The target is a TfoX/Sxy family protein from Pseudomonadota, or possibly one domain of it. Its site is a set of strands rich in methionine and aromatic residues, bordered by loops and several charged side chains.

Target sequence: MRSALASRKGIVEKKMFGGYCWMLNGNMLCGVEVGRFMFRVGPTLEPAALARPGASPMDITGRPMRGFVWVSAPNALGADLDRWIDLASEYVGALPSK

The starting design is a helical minibinder of 85 residues: MSEIEESALQGLEIIEKLSPESRKEVFEVMNELLKQNPKIAGLSVDESSSPKEIKDILVAIKKALPKVRMTLGVFILALYEKDNQ

Modelled complex:
């Protein structure tokens, strides 16, 4: 993750919530925990994101967390990782800076 | 300080900055999570809870339900971002 984000502007890495989270212009972009990545793709791009291999919806107590997806680590390696970051950046990059 | 306690303090700091509506939603989710494990089901949280009580309950949830550690934090932070749009 760090290497894939190294060339991108406005990225801040934070050690948060027992893992790592990356902010783009002060908004959550993506995160990592054991065995999986979180990507914030937004509600419009979420259906297309969920069609990709290893993607699943993120929820808490059965409450959907719209615009957030889990991706299993094997499905977010190499070029796949860059594609996931690009998809999330499209949504998050359009949000107001914090 | 442990990683779980650090994570719980991060969550508390964000909770303290939330709107009343967003804090209520976080407390509802926390209470729903507490019911998922018998060892912590006797605990509850609401607006009358002290910062220490909120932090201790976050720790209890993270210890008893390790699979929700990042998810709970992301949920809390997402509400903070919504409040500040």
């Amino acid at each position: 993750m760090r290497s894939a984000l190294a060339s991108r502007k406005g990225i801040v890495e934070k050690k948060m919530f027992g893992g790592y989270c990356w902010m783009l212009n002060g908004n959550m972009l993506c995160g990592v925990e054991v065995g999986r990545f979180m990507f914030r793709v937004g509600p419009t791009l979420e259906p297309a994101a969920l069609a990709r291999p290893g993607a699943s919806p993120m929820d808490i107590t059965g409450r959907p967390m719209r615009g957030f997806v889990w991706v299993s680590a094997p499905n977010a390696l190499g070029a796949d990782l860059d594609r996931w970051i690009d998809l999330a950046s499209e949504y998050v990059g359009a949000l107001p800076s914090k | 300080m442990s990683e779980i306690e650090e994570s719980a303090l991060q969550g508390l700091e964000i909770i303290e900055k939330l709107s009343p509506e967003s804090r209520k939603e976080v407390f509802e989710v926390m209470n729903e999570l507490l019911k998922q494990n018998p060892k912590i089901a006797g605990l509850s949280v609401d607006e009358s809870s002290s910062p220490k009580e909120i932090k201790d309950i976050l720790v209890a949830i993270k210890k008893a339900l390790p699979k929700v550690r990042m998810t709970l934090g992301v949920f809390i932070l997402a509400l903070y971002e919504k409040d500040n749009q």

Every structure and outcome here is computed, with nothing measured in a laboratory. Each trial makes swaps in the best binder so far, the incumbent.

What happens with L33D and V74I? The binder's L33, in helix 2, rests on target I60 and T61, while its V74, in helix 4, sits among target M28, M38, M58, M65 and F68. The predicted effect is strongly negative. Aspartate hydrogen-bonds to target T61 but leaves I60, and isoleucine keeps valine's neighbours. Either charge beside a greasy loop or crowding among the methionines could be responsible.

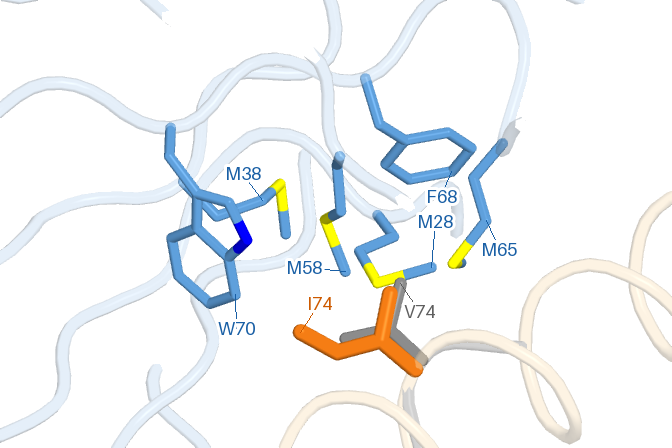
V74I, old side chain gray and new orange, with target residues including M28, M38 and F68 in blue. Throughout, dashed lines are the polar contacts of just the one model drawn; the text counts only contacts that most of the models share.

How about I4F and M70F? In helix 1, I4 has no steady partner; in helix 4, M70 touches target G19, V32, E33 and W70. Here the predicted effect is positive, and both swaps stay. Binder F4 reaches target F17, while F70 spreads onto target M16, Y20 and M38 and forms a backbone hydrogen bond with F17. A flat ring probably suits this glycine-rich surface, though either swap may contribute.

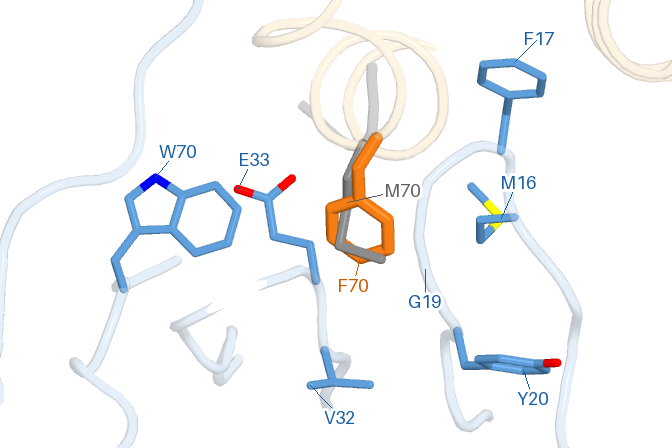
M70F beside target M16, F17, G19, Y20, V32, E33 and W70.

What do R69Y and E81T do in helix 4? R69 leans on target F17. E81 lies against target N27 and M28, hydrogen-bonds to the M28 backbone and forms a salt bridge with R40. They have a large negative predicted effect. Tyrosine still meets target F17, but threonine only grazes K98. Short and uncharged, it probably cannot replace glutamate's polar network.

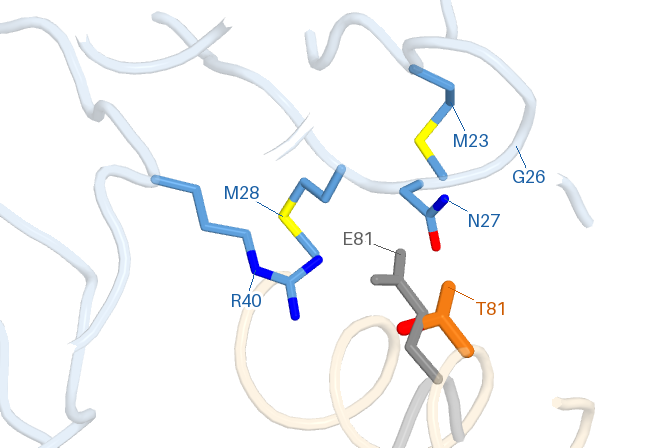
E81T with target N27, M28 and R40.

And E25Y, R69H and A78Q together? The old residues respectively brush target R63, touch F17 and rest on F68. The prediction is negative. Each replacement contacts the same partner, but binder E3, F4 and S7 leave target F17. That loss may matter, though no swap can be singled out.

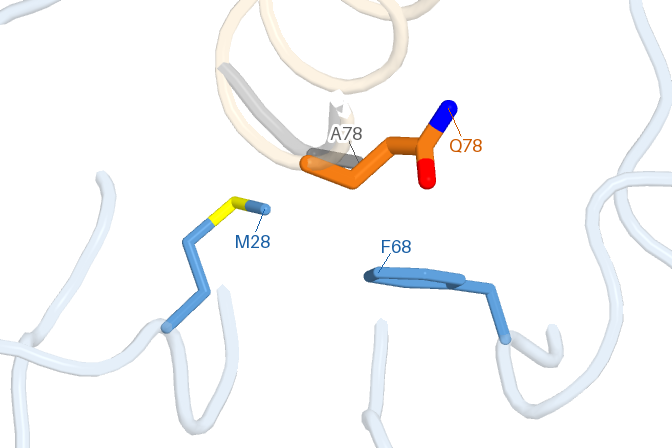
A78Q with target M28 and F68.

What follows from K62Y and L77Q? K62, in helix 3, makes no lasting contact, and L77, in helix 4, touches target K14, M23 and M28. The predicted effect is positive, making this the incumbent. Tyrosine skims target F17, glutamine lies against M16 and M28, and binder Q10 regains hydrogen bonds to the backbone of target K15 and F17. The benefit may thus be indirect.

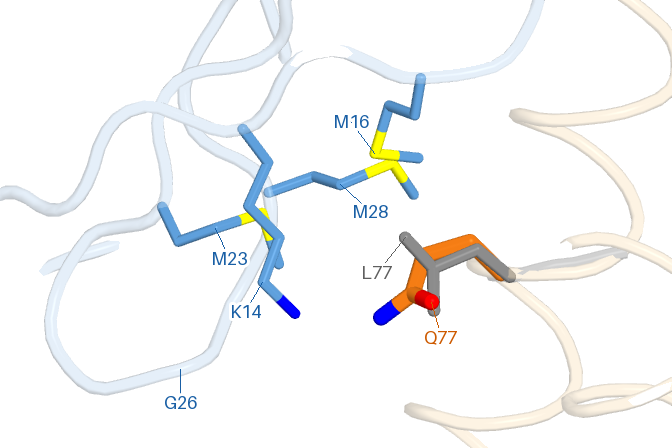
L77Q among target K14, M16, M23 and M28.

Where do V68T and Q77I lead? In helix 4, V68 touches target I60, and Q77 touches target M16 and M28. The predicted effect is neutral, so the incumbent stays. Threonine loses its contact, while isoleucine keeps both methionines. Binder position 77 seems to accept polar or nonpolar side chains that reach them.

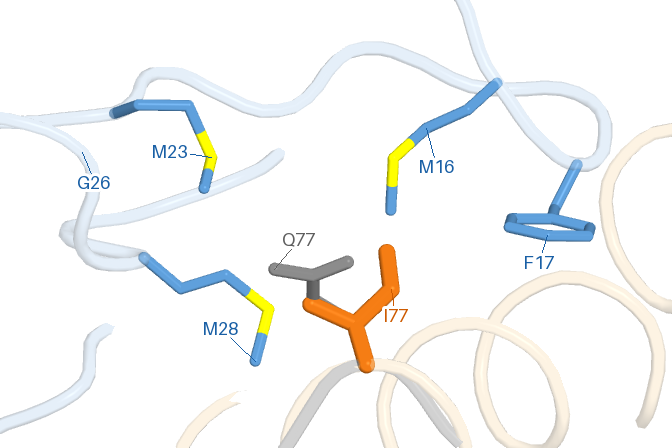
Q77I near target M16, M23 and M28.

What of I14M and E81I? I14, in helix 1, contacts target F17, while E81 holds target N27, M28 and R40. The pair is strongly negative in the prediction. Methionine keeps its partner, but isoleucine trades the polar network for contact with target K98. A second large drop without binder E81 suggests its carboxylate matters, although neither trial isolates it.

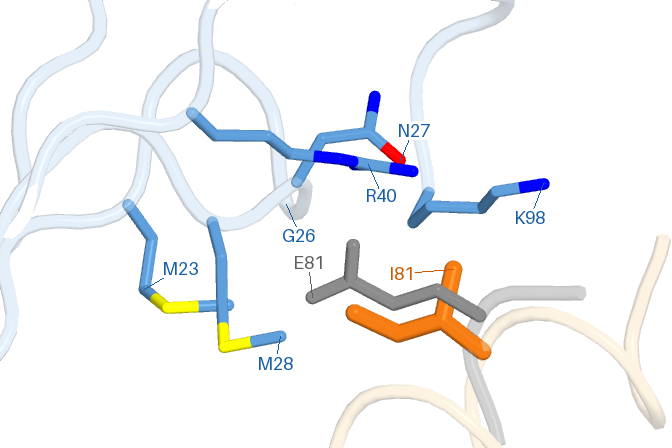
E81I with target N27, M28, R40 and K98.

How does helix 2 take E28I and E32D? Both glutamates form salt bridges with target R63, and E32 also hydrogen-bonds to target T61. The prediction is essentially unchanged, and neither swap is kept. Isoleucine hardly reaches the arginine, while aspartate loses the hydrogen bond but retains the bridge. One acidic partner may be enough.

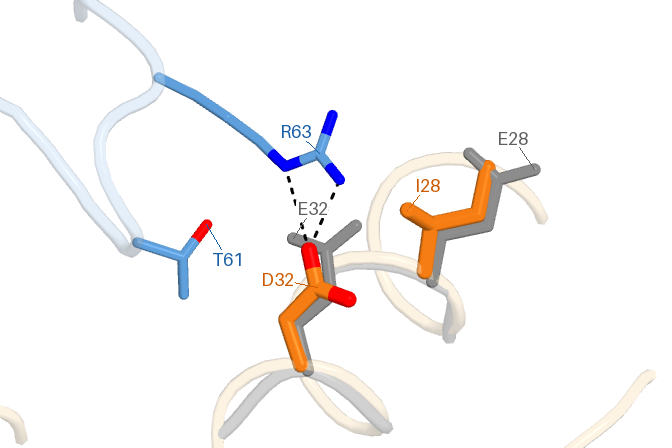
E32D and E28I beside target T61 and R63.

What if the swaps are E32R and V74E? E32 engages target T61 and R63, and V74 occupies the target's methionine cluster. A strongly negative effect is predicted. Arginine forfeits the salt bridge, and glutamate keeps target M28 and M38 but loses M58, M65 and F68. Burying a charge is probably costly, as may be placing arginine near arginine.

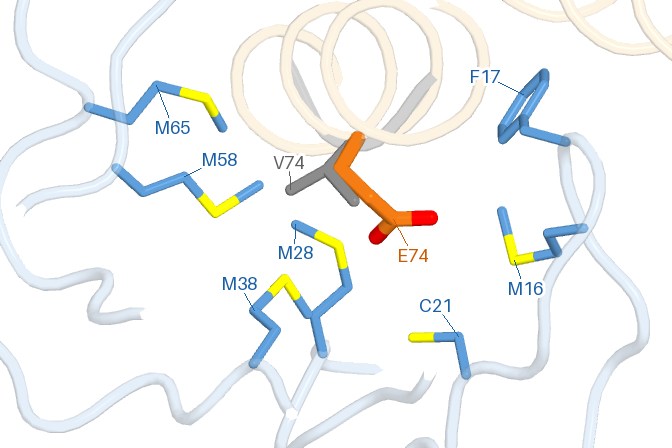
V74E among target M28, M38, M58 and M65.

How does E32D fare alongside Q85R? E32 pairs with target T61 and R63, while the binder's terminal Q85 brushes target L95 and K98. The predicted effect is negative. Aspartate again keeps the bridge; arginine settles on target L95, close to the positive R40. Since E32D was tolerated earlier, charge repulsion is the likelier cause.

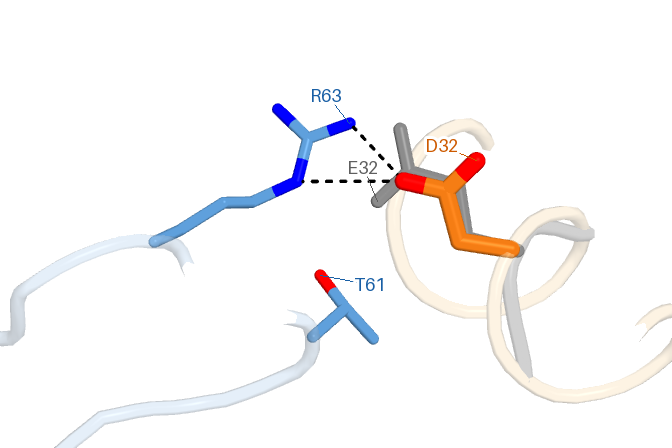
E32D with target T61 and R63.

What would you expect of V29W and R69Y? V29, in helix 2, sits against target I60 and R63, and R69 against target F17. The effect comes out strongly negative in the model. Tryptophan loses target I60, and although tyrosine keeps F17, binder S7 and Q10 lose it. The rings may disturb the fit at both target loops. R69Y also accompanied E81T, so it may share the blame there.

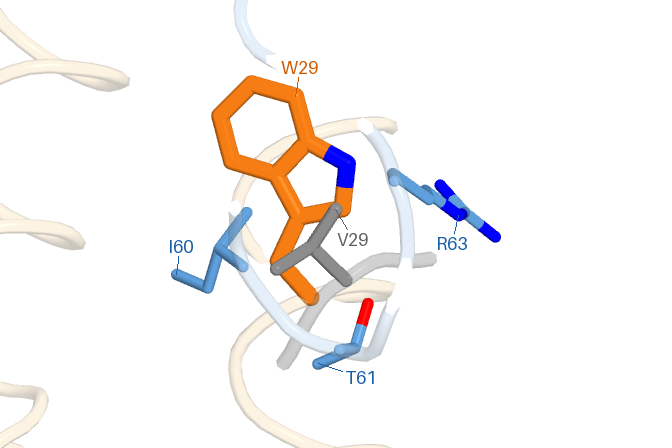
V29W beside target I60, T61 and R63.

And V29T with N84E? V29 contacts target I60 and R63; N84, ending helix 4, contacts target K98. This trial's predicted effect is negative. Glutamate stays by the lysine, and threonine keeps only target I60. The same arginine contact vanished harmlessly with E28I and E32D, so the contacts offer no clear explanation.

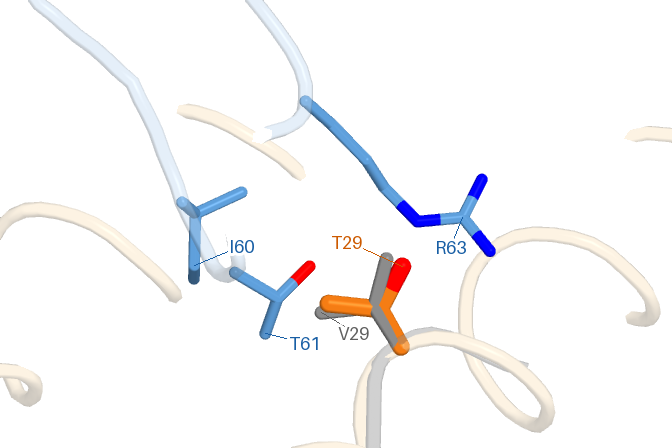
V29T beside target I60, T61 and R63.

What comes of F70L and A78V? F70 covers target F17, G19, G31, E33, M38 and W70, and A78 meets target F68. The prediction turns negative. Valine keeps its partner, while leucine gains target M16 but gives up G19, G31 and M38. Leucine probably covers this surface less well than a ring, though valine's added bulk may also count.

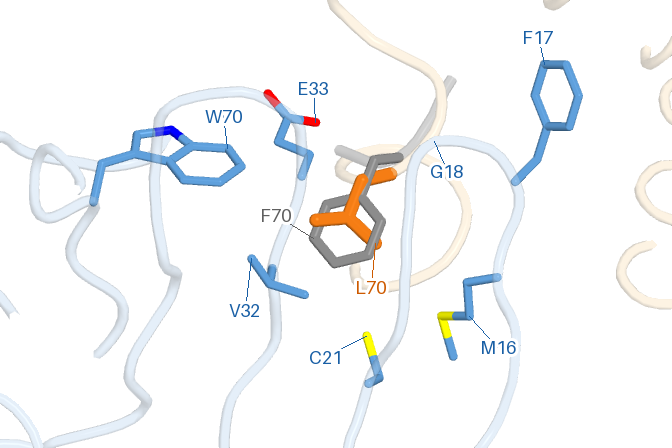
F70L with target M16, F17, E33 and W70.

How do G11A, G73M and N84V play out? The glycines, in helices 1 and 4, just graze target F17, and N84 touches target K98. Their predicted effect is positive, and all are carried forward. Alanine has no steady contact, methionine reaches target M16, and valine stays on K98. Binder E3 and F4 also return to target F17. Added nonpolar contact and steadier helices without glycine are both plausible reasons.

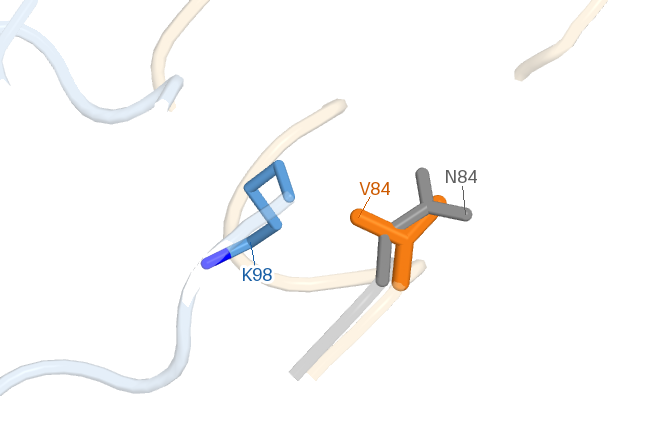
N84V beside target K98.

What about S7T, R69M and M73G? S7, in helix 1, and R69 both touch target F17, while M73 lies on target M16. A negative effect is predicted. Threonine holds its contact, but the other new residues scarcely reach the loop, and binder E3, F4 and Y62 leave target F17. Looser cover of this loop may explain the result.

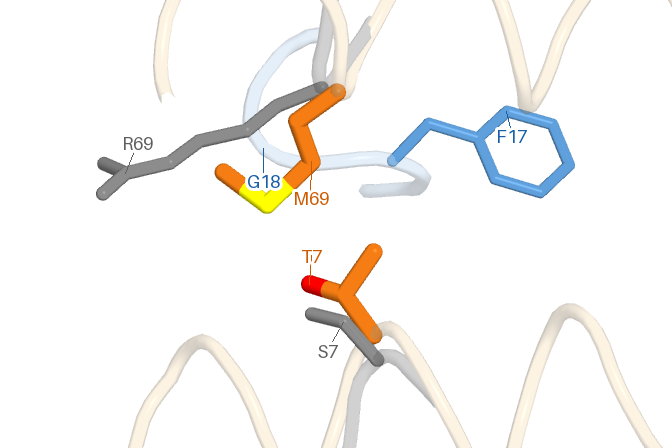
S7T and R69M near target F17 and G18.

Which way do L33Q and Q85R go? L33 rests on target I60 and T61, and Q85 skims target K98. The predicted effect is negative. Glutamine loses target I60, as aspartate did, and arginine remains peripheral. This fits a preference for a nonpolar residue at binder position 33, but Q85R has appeared in a setback before.

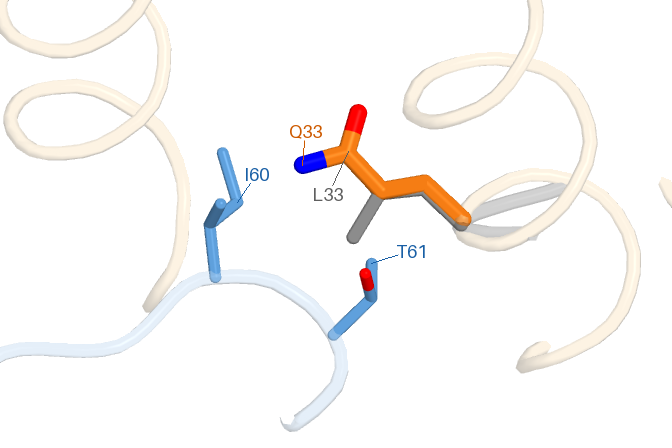
L33Q with target I60 and T61.

What do V74W and F75W bring? V74 fills the methionine cluster, and F75 lies against target I60 and M65. The predicted effect is large and negative. Binder W75 keeps its partners, but W74 shifts to target C21, C30 and G31, retaining only M38, and binder F70 loses its backbone hydrogen bond. Tryptophan is probably too large for valine's place.

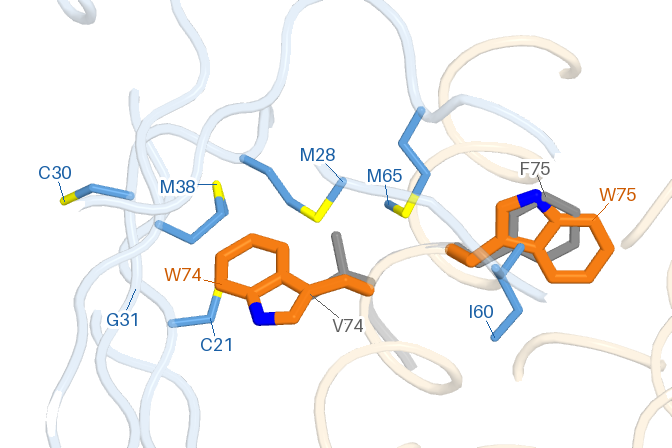
V74W and F75W among target C21, C30, G31, M38, I60 and M65.

The best design overall carries I4F, G11A, K62Y, M70F, G73M, L77Q and N84V. Their combined predicted effect against the start is strongly positive, and the interface is modelled with confidence.

Final sequence: MSEFEESALQALEIIEKLSPESRKEVFEVMNELLKQNPKIAGLSVDESSSPKEIKDILVAIYKALPKVRFTLMVFIQALYEKDVQ

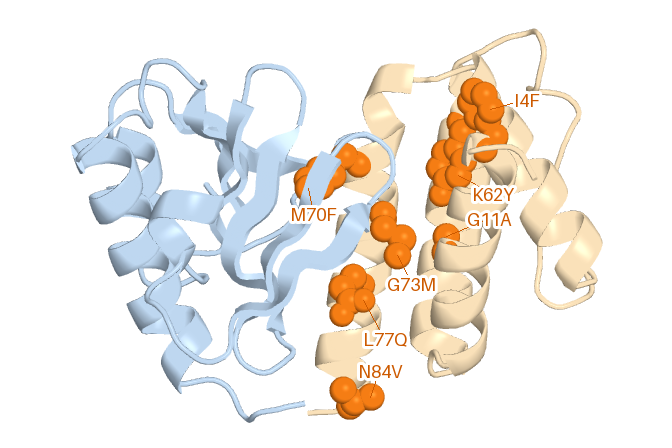
The final complex, target pale blue and binder pale orange, with side chains that differ from the start as orange spheres.

So what does this target want? The predictions favor an interface carried by binder helix 4: an aromatic ring at 70, a small nonpolar residue at 74 among the target's methionines, and glutamate at 81 facing target R40 and the M28 backbone. Alanine at binder position 78 and methionine at 73 appear to suit, while 77 is more permissive. On one flank, binder E3, F4, S7, Y62 and R69 surround target F17. On the other, nonpolar residues at binder positions 29 and 33 cover target I60, and an acid at binder position 32 meets target R63.

The predictions disfavor charge or bulk at binder position 74, losing the acid at 81, polar residues at 33, replacing R69, and arginine at 32 or 85. Because every trial combines swaps, each of these preferences remains an inference.